Refining an antibody Fv against COG1872

The target was COG1872 from the Parcubacteria group, possibly a single domain of it: MYIKVVVTPSARKEKIEEKKDGALIISVREPASGNNANKRVREIIAFREGVSVAQVRILTGHHSRAKMISVLNR

The starting design was an antibody Fv with a heavy chain (HC) and a light chain (LC): VH: EVQLVQSGAEVKKPGASVKVSCKASGYTFTFHFMHWVRQAPGQGLEWIGYINPSSGRTTYRRKFQGRVTMTADTSTSTVYMELSSLRSEDTAVYYCARINMSDVGDLGFAYWGQGTLVTVSS VL: DVQVTQSPSSLSASVGDRVTITCRSSQSIGSRDPFSGISWYLHKPGKAPQLLIYETSDRASGVPDRFSGSGSGTDFTLTISSLQPEDFATYYCQQYRGFRSTFGQGTKVEIK

Predicted structure:
Amino acid sequence: MYIKVVVTPSARKEKIEEKKDGALIISVREPASGNNANKRVREIIAFREGVSVAQVRILTGHHSRAKMISVLNR
Amino acid sequence: EVQLVQSGAEVKKPGASVKVSCKASGYTFTFHFMHWVRQAPGQGLEWIGYINPSSGRTTYRRKFQGRVTMTADTSTSTVYMELSSLRSEDTAVYYCARINMSDVGDLGFAYWGQGTLVTVSS
Amino acid sequence: DVQVTQSPSSLSASVGDRVTITCRSSQSIGSRDPFSGISWYLHKPGKAPQLLIYETSDRASGVPDRFSGSGSGTDFTLTISSLQPEDFATYYCQQYRGFRSTFGQGTKVEIK
Repeated sequence: MYIKVVVTPSARKEKIEEKKDGALIISVREPASGNNANKRVREIIAFREGVSVAQVRILTGHHSRAKMISVLNR
Repeated sequence: EVQLVQSGAEVKKPGASVKVSCKASGYTFTFHFMHWVRQAPGQGLEWIGYINPSSGRTTYRRKFQGRVTMTADTSTSTVYMELSSLRSEDTAVYYCARINMSDVGDLGFAYWGQGTLVTVSS
Repeated sequence: DVQVTQSPSSLSASVGDRVTITCRSSQSIGSRDPFSGISWYLHKPGKAPQLLIYETSDRASGVPDRFSGSGSGTDFTLTISSLQPEDFATYYCQQYRGFRSTFGQGTKVEIK
């Protein structure tokens, strides 16, 4: 399963907004620098999908707010 | 805009099975688990379990393990709950429910179906 | 399994009264599991339950500010600061741990 995600880093509260096209806007507290925001986004998606973090991978956009994410849940 | 519309009331005999449907609209169906909760007459709310519609994976309360089966049809955005080996104590209103989770910590059931009465009588 | 017990089982009150309902969990909440919490619901016969409070103290959308939640550890409360005619209902607390859930047995609030 593939999910388009737009990340809002350094947010005061963690949120998920669903867009009409099936993309997610995910707000995390972690800053964009380093891998902490990416790690938290993977954790949130893993929890939401009921899978381990290892089953959630960023395919594109490691250094971009817009990301394509793979979830191996079958 | 989120709507959960359930199938109609059912009357069953002990030992039979019942399959209740919940059709979802107003959101991306595969992005949210569907939960089932029931209330027997004169009793409180009782959580049954949930299904992840994207994978088909389920989690059931231990009391229902072996008697309940939840399935999802992504083509119709519909979840089904089947309860087998019915007993009189399974007479209840059955609800489907969805967590909001717009705040990541918000795991309350913000959306509910209208309920389906299942009556088990001889 | 987690046990959740509400107190009282029922109460009688008048419009304008302050009402407090308690919820006790057999296991401490929030210290070990980042996805655990307490929710509160209002339920009237023939209607679906209505979420009032999530994450112990956060009001759901559209819920009046006379409803408040508090607590920590094993002990939690729902308070209605000034009871209104539409508030006569049965109230349920719910403990969630991730996506698993346990409801209390309910508290019926009746008109005096």

All structures and binding outcomes here were computed, and none was measured. Numbering is sequential along each chain and follows no antibody scheme. Binder residues are marked HC or LC, and unmarked residues belong to the target.

In the starting model, CDR-H3 lay along a target strand and its adjoining loop, with backbone hydrogen bonds from HC S102 to I16 and from HC V104 to E14. HC M101, HC L107, LC F35 and LC F99 gathered around F47 on a target helix. HC F31 rested on E18, G22 and L24, HC H32 hydrogen-bonded to E18, and HC F33 lay against R48 and E49. CDR-H2 reached E49 and N73, while HC D103 and LC D58 formed salt bridges with K13. This design was the first reference, meaning the best design so far, from which each variant was made and against which it was judged.

1. With HC M34->I/HC G105->R/LC G37->S, predicted binding weakened sharply. None of the original residues had steadily touched the target, and the variant could not be placed reliably, so contacts did not explain the loss. An indirect effect on loop shape was possible. The starting design remained the reference.

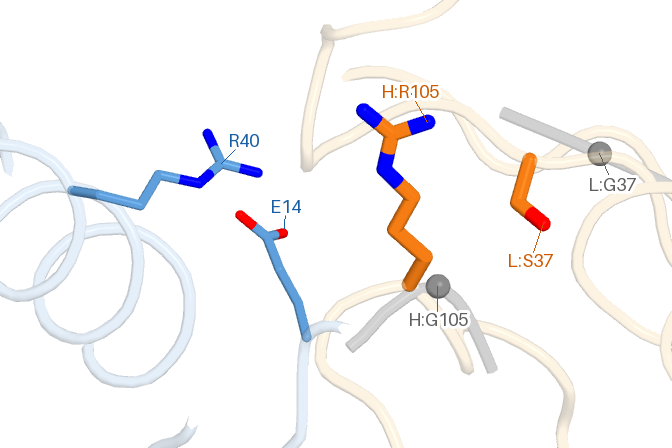
HC G105->R and LC G37->S near target E14 and R40, with old side chains in gray, new ones in orange and target residues in blue. Dashes in these pictures mark polar contacts in a single prediction; the text counts only contacts that most of the models share.

2. The HC F33->G/HC S55->Y/HC S102->G/LC F35->V variant was predicted to bind the target worse and was dropped. Its pose was uncertain. It gave up the rings that had covered R48, E49 and F47, added bulk beside N73, and put a flexible glycine where the backbone had paired with I16. Any of these could have contributed.

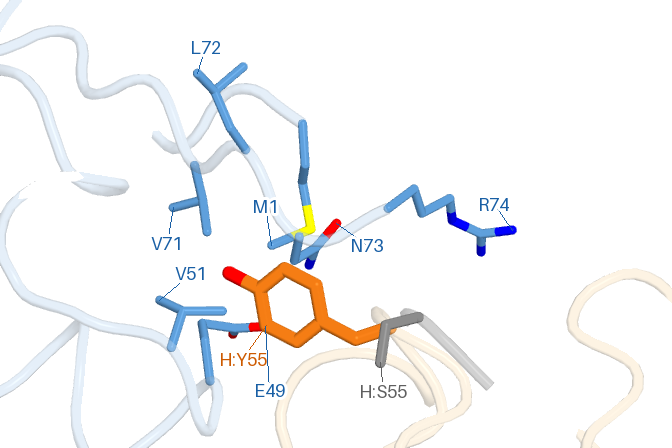
HC S55->Y near target E49, V51 and N73, with the variant laid onto the reference pose.

3. One would expect the LC R32->S/LC T56->A variant, compared with the reference, to bind the target more weakly. Neither original residue, in CDR-L1 and CDR-L2 respectively, had held a lasting target contact. With no dependable pose for the variant, the decline went unexplained, and the reference stood.

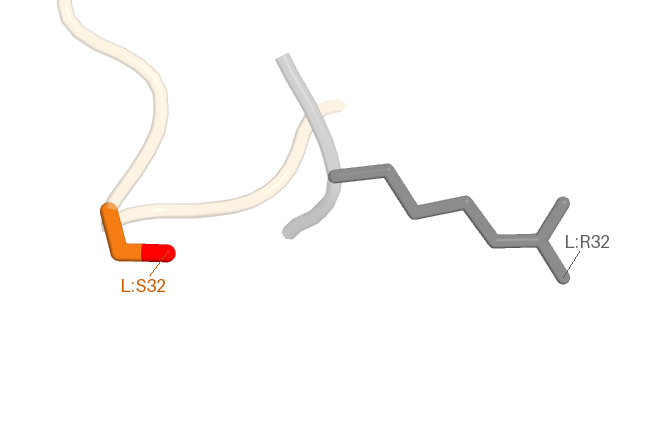
LC R32->S laid onto the reference pose, with no target residue close enough to draw.

4. HC F33->I/HC G105->R/LC F99->Q left the Fv a stronger predicted binder, and this became the reference. LC Q99 stayed against F47 and added a hydrogen bond to its backbone, whereas the smaller HC I33 only grazed the stretch from F47 to G50. HC R105 sat near the like charges of R29 and R40. Elsewhere, HC N52 gained a hydrogen bond to E49, HC I99 met F47 and LC F35 met E43, while K13 lost its packing with HC D103 and its salt bridge with LC D58. A closer fit along the helix may have outweighed those costs.

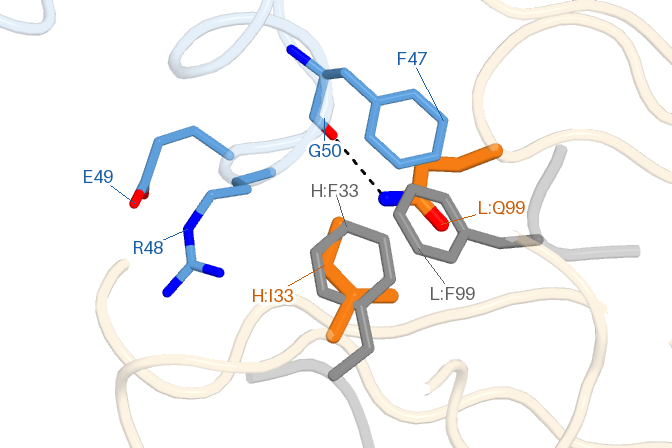
HC F33->I and LC F99->Q beside target F47, R48, E49 and G50.

5. The computed effect of HC S54->F/HC S102->G/HC L107->D/LC P34->S on binding was severely detrimental, so the reference was kept. No trustworthy pose emerged. Phenylalanine lacked the hydroxyl with which HC S54 had bonded to E49, and aspartate put a charge where HC L107 had lain against F47, probably a poor match for an aromatic ring.

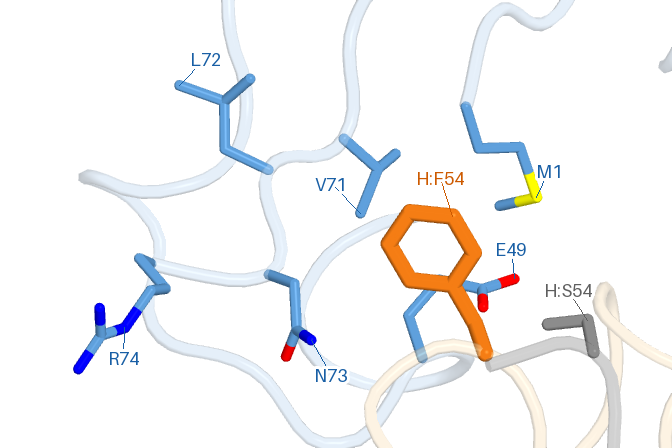
HC S54->F near target E49, N73 and R74.

6. The HC H32->Y/HC I33->Y/HC S102->N/LC P34->R change seemed to hurt predicted binding badly and was discarded. HC H32 had hydrogen-bonded to E18, and LC P34 had brushed R40. The tyrosines may have crowded CDR-H1, and the arginine may have been repelled by R40, but there was no reliable structure to check either idea.

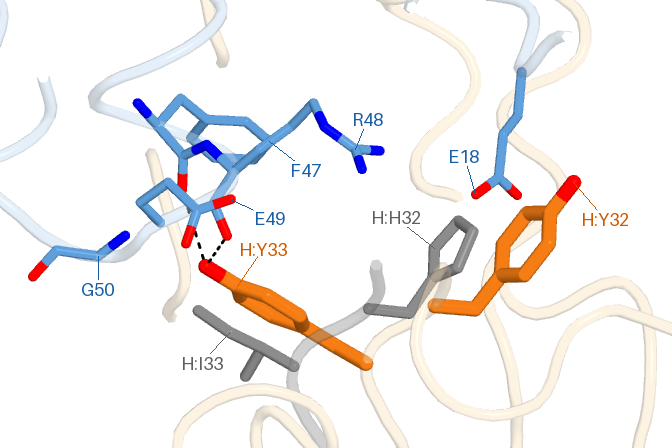
HC I33->Y and HC H32->Y with target E18 and F47 through G50.

7. With HC M34->I/HC M101->G, modelled binding weakened greatly, and the reference stayed. Glycine removed a side chain that had lain against I16, F47 and R48, and the variant found no clear pose. Lost packing was a tempting explanation, but HC M34->I had also been part of the large loss in round 1, so neither change could be blamed alone.

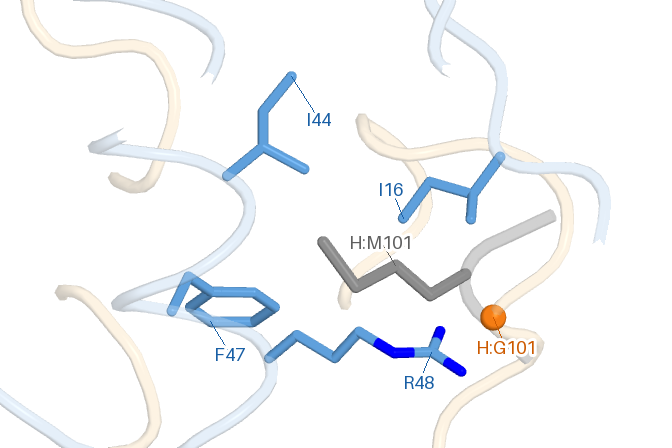
HC M101->G beside target I16, I44, F47 and R48.

8. The HC R57->L/LC D33->E/LC S36->A/LC S101->A variant was predicted to bind the target better and became the reference. In CDR-H2, HC R57 had only skimmed G50, V51 and N73, whereas leucine settled against N73. A shorter, uncharged side chain may have fitted this loop surface more readily. The LC positions had no steady target contact before or after, though they could have helped indirectly.

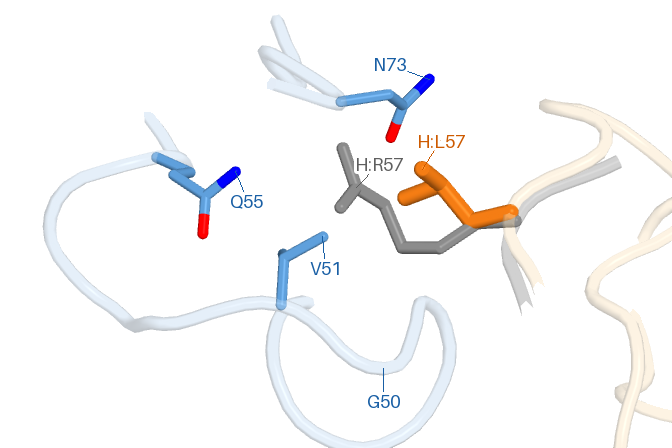
HC R57->L near target G50, V51, Q55 and N73.

9. One would expect the HC N52->T/HC S55->H variant to bind more weakly than the reference, which was retained. HC T52 kept the hydrogen bond to the E49 backbone but traded asparagine's bond to the side chain for simple packing. HC H55 stayed against N73 and also bonded to the E49 backbone. Threonine's shorter reach may have cost more than histidine supplied.

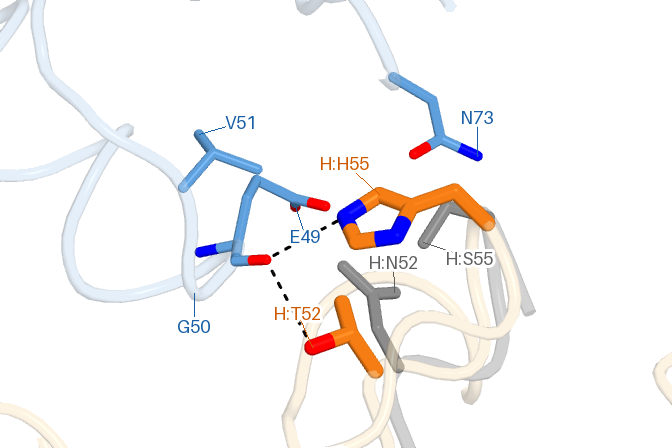
HC S55->H and HC N52->T beside target E49, G50, V51 and N73.

10. HC N52->K/HC S54->K/HC M101->Y/LC F35->V left the Fv a much weaker predicted binder, and it was set aside without a credible pose. Lysines might seem natural partners for acidic E49, but they replaced short residues already hydrogen-bonded to it. Valine also offered less surface than LC F35 had spread over E43, I44 and F47, and HC Y101 may have been too bulky.

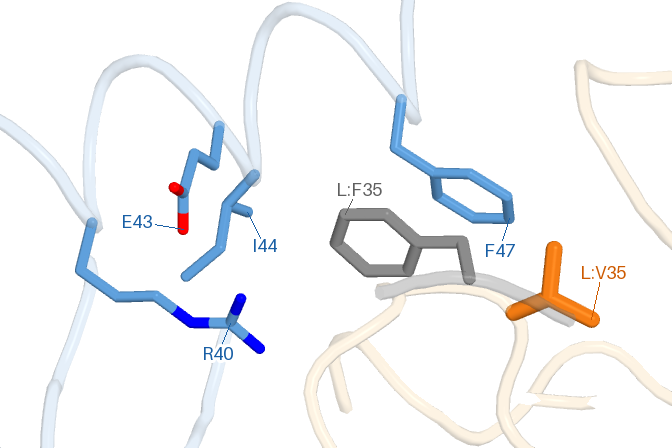
LC F35->V facing target R40, E43, I44 and F47.

11. The predicted effect of HC M101->F/HC V104->Y/HC L107->K on binding was strongly detrimental, and the reference held. HC V104 had nestled among E14, K15, I16 and I44, while the other replaced residues touched F47. The new arrangement was unresolved, but larger rings and a charge plausibly disrupted this largely hydrophobic fit of CDR-H3.

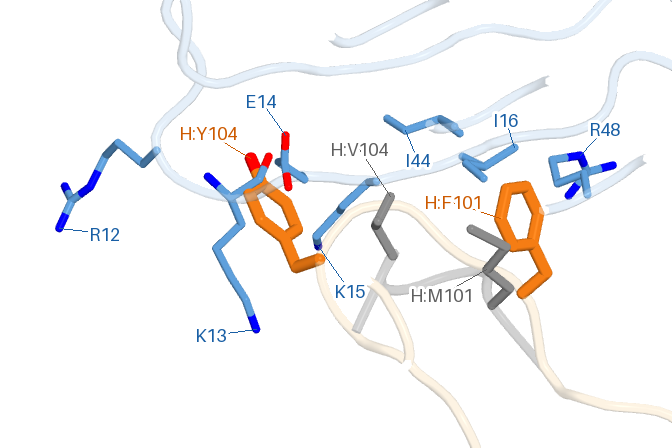
HC V104->Y and HC M101->F laid onto the reference pose near target E14, K15, I16, I44 and R48.

12. The HC M101->G/HC D106->N/LC Y96->S/LC R100->L change seemed to help predicted binding and was carried forward. HC G101 gave up methionine's packing but hydrogen-bonded to R48 through its backbone. The other changed positions made no steady target contact in either form. CDR-L1 engaged more of the helix: LC P34 gained a backbone hydrogen bond to R40 and packing with E43, and LC F35 reached R40. The contrast with round 7 suggested that the glycine's company mattered.

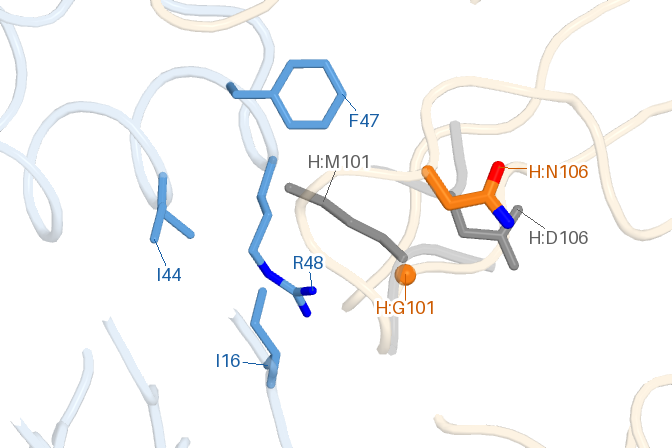
HC M101->G and HC D106->N with target I16, I44, F47 and R48.

13. With LC G30->S/LC Q99->L, computed binding improved, giving a new reference. Leucine lost glutamine's hydrogen bond to the F47 backbone but stayed against that residue, perhaps as a better hydrophobic partner. LC position 30 still made no lasting contact. However, HC H32 lost its packing with E18, HC G101 lost its bond to R48, and HC R105 came near the positive R40, so the contacts did not readily account for the gain.

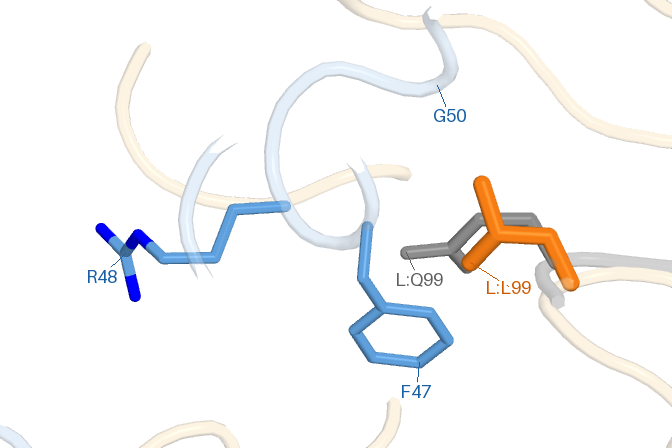
LC Q99->L beside target F47, R48 and G50.

14. The HC I33->F/HC L57->G/HC I99->Y/LC L99->Y variant was modelled as binding the target far worse and was not kept. It could not be positioned with confidence. HC I99 and LC L99 had both touched F47, and tyrosines may have overfilled that space, especially with a ring restored at HC position 33. Glycine also removed the side chain resting on N73.

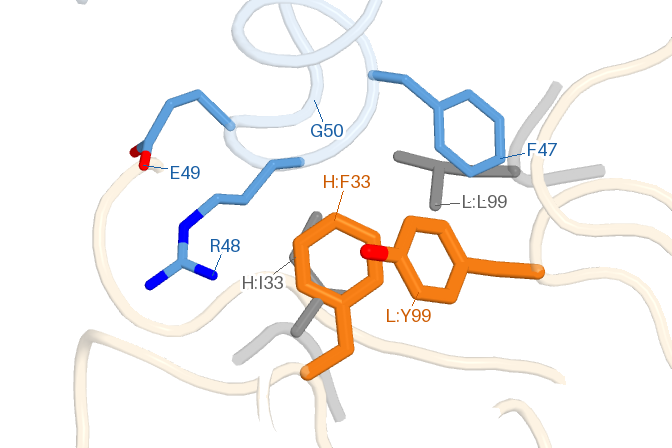
HC I33->F and LC L99->Y around target F47, R48, E49 and G50.

15. One would expect the HC I33->F/HC L57->G/HC G101->L/LC L99->R variant to bind far more weakly than the reference, which stayed in place. Locally it looked reasonable: HC F33 lay on E49 and G50, HC L101 met F47 and R48, and LC R99 touched F47 and bonded to its backbone. Yet HC G57 and HC S55 no longer rested on N73, and the hydrogen bonds from the HC F31 backbone to R48 and from HC N52 to the E49 side chain disappeared. Added bulk at the centre may have displaced the surrounding contacts.

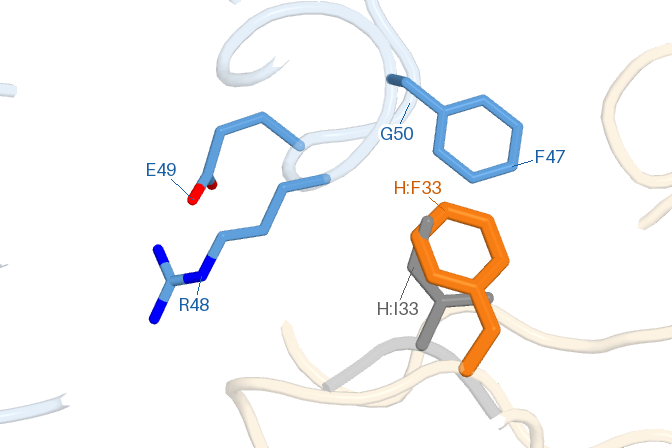
HC I33->F next to target F47, R48, E49 and G50.

16. HC I99->M/HC G101->L/LC E33->D/LC L100->R left the Fv a far weaker binder in the prediction, and it was rejected. Its placement was unclear. The HC changes altered a partner of F47 and added bulk near I16 and R48, possibly crowding the helix. The LC changes restored starting residues at positions without steady target contact.

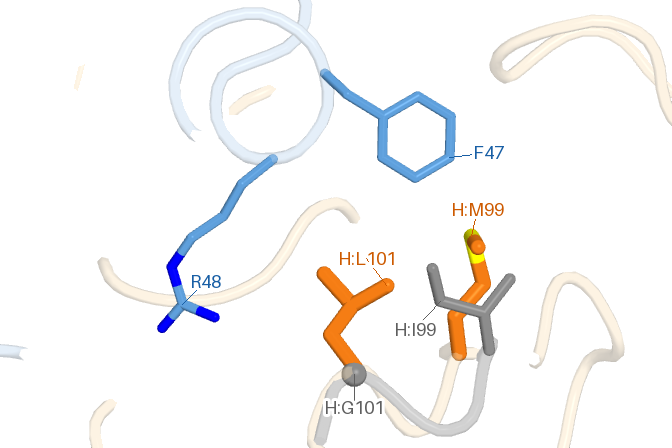
HC G101->L and HC I99->M near target F47 and R48.

17. The modelled effect of HC N52->V/HC G101->L/LC F35->E/LC G98->V on binding was highly detrimental, leaving the reference unchanged. No convincing pose was found. HC V52 could not reproduce asparagine's side-chain hydrogen bonding to E49, and LC E35 replaced a ring spanning the helix with a charge that E43 might repel. Both lost glycines had also been close to the target, where room may have been scarce.

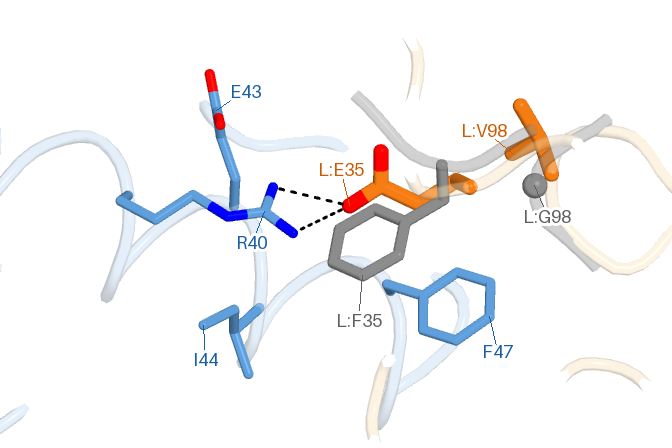
LC F35->E and LC G98->V facing target R40, E43, I44 and F47.

18. The HC R105->K/LC F35->Y/LC G98->N/LC L99->D change seemed to hurt predicted binding greatly and was not adopted. In the reference, HC R105 formed a salt bridge with E14 and lay against R29 despite their like charges, an arrangement lysine might not reproduce. Aspartate was also a doubtful substitute for LC L99 against F47. Without a dependable pose, both explanations remained tentative.

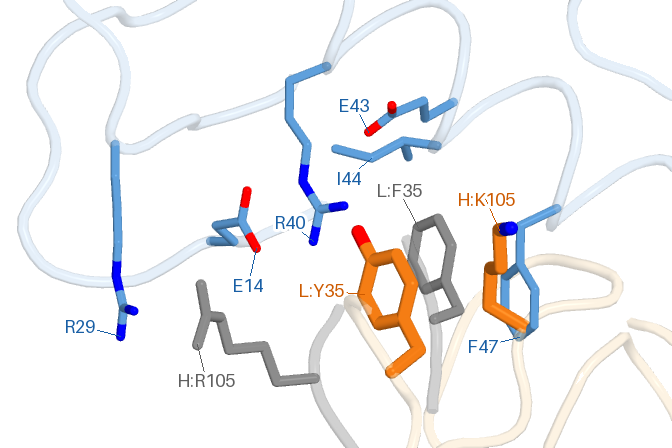
LC F35->Y and HC R105->K laid onto the reference pose near target E14, R29, R40 and F47.

The best design overall was the reference from round 13: VH: EVQLVQSGAEVKKPGASVKVSCKASGYTFTFHIMHWVRQAPGQGLEWIGYINPSSGLTTYRRKFQGRVTMTADTSTSTVYMELSSLRSEDTAVYYCARINGSDVRNLGFAYWGQGTLVTVSS VL: DVQVTQSPSSLSASVGDRVTITCRSSQSISSREPFAGISWYLHKPGKAPQLLIYETSDRASGVPDRFSGSGSGTDFTLTISSLQPEDFATYYCQQSRGLLATFGQGTKVEIK

It combined the changes of rounds 4, 8, 12 and 13, amounting to F33->I/R57->L/M101->G/G105->R/D106->N in HC and G30->S/D33->E/S36->A/Y96->S/F99->L/R100->L/S101->A in LC. It was predicted to bind far better than the start, with a confidently modelled interface.

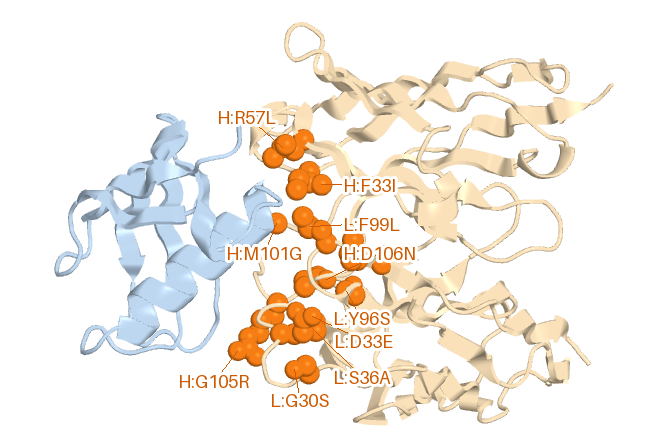
The whole final complex, with the target in pale blue, the binder in pale orange and side chains that differ from the start as orange spheres.

Because changes always came in groups, preferences at single positions remained inferences. The predictions favored a hydrophobic cradle for target F47, built from aliphatic HC I99, HC L107 and LC L99, with LC F35 stretched along R40, E43, I44 and F47 and LC P34 beside it. At the strand, they favored backbone pairing through HC S102 and a compact HC V104, with HC R105 reaching E14 and HC F31 and HC H32 meeting E18. At the end of the helix, they favored the short amide of HC N52 bonded to E49, with HC S55 and HC L57 against N73.

The predictions generally went against variants that put charges into the F47 cradle, replaced LC F35 or HC N52, or introduced bulky residues at HC positions 33, 99, 101 and 104, and HC M34->I appeared only in large losses. What they favored was modest side-chain size at the centre, close hydrophobic packing around F47, and intact hydrogen bonds on either side.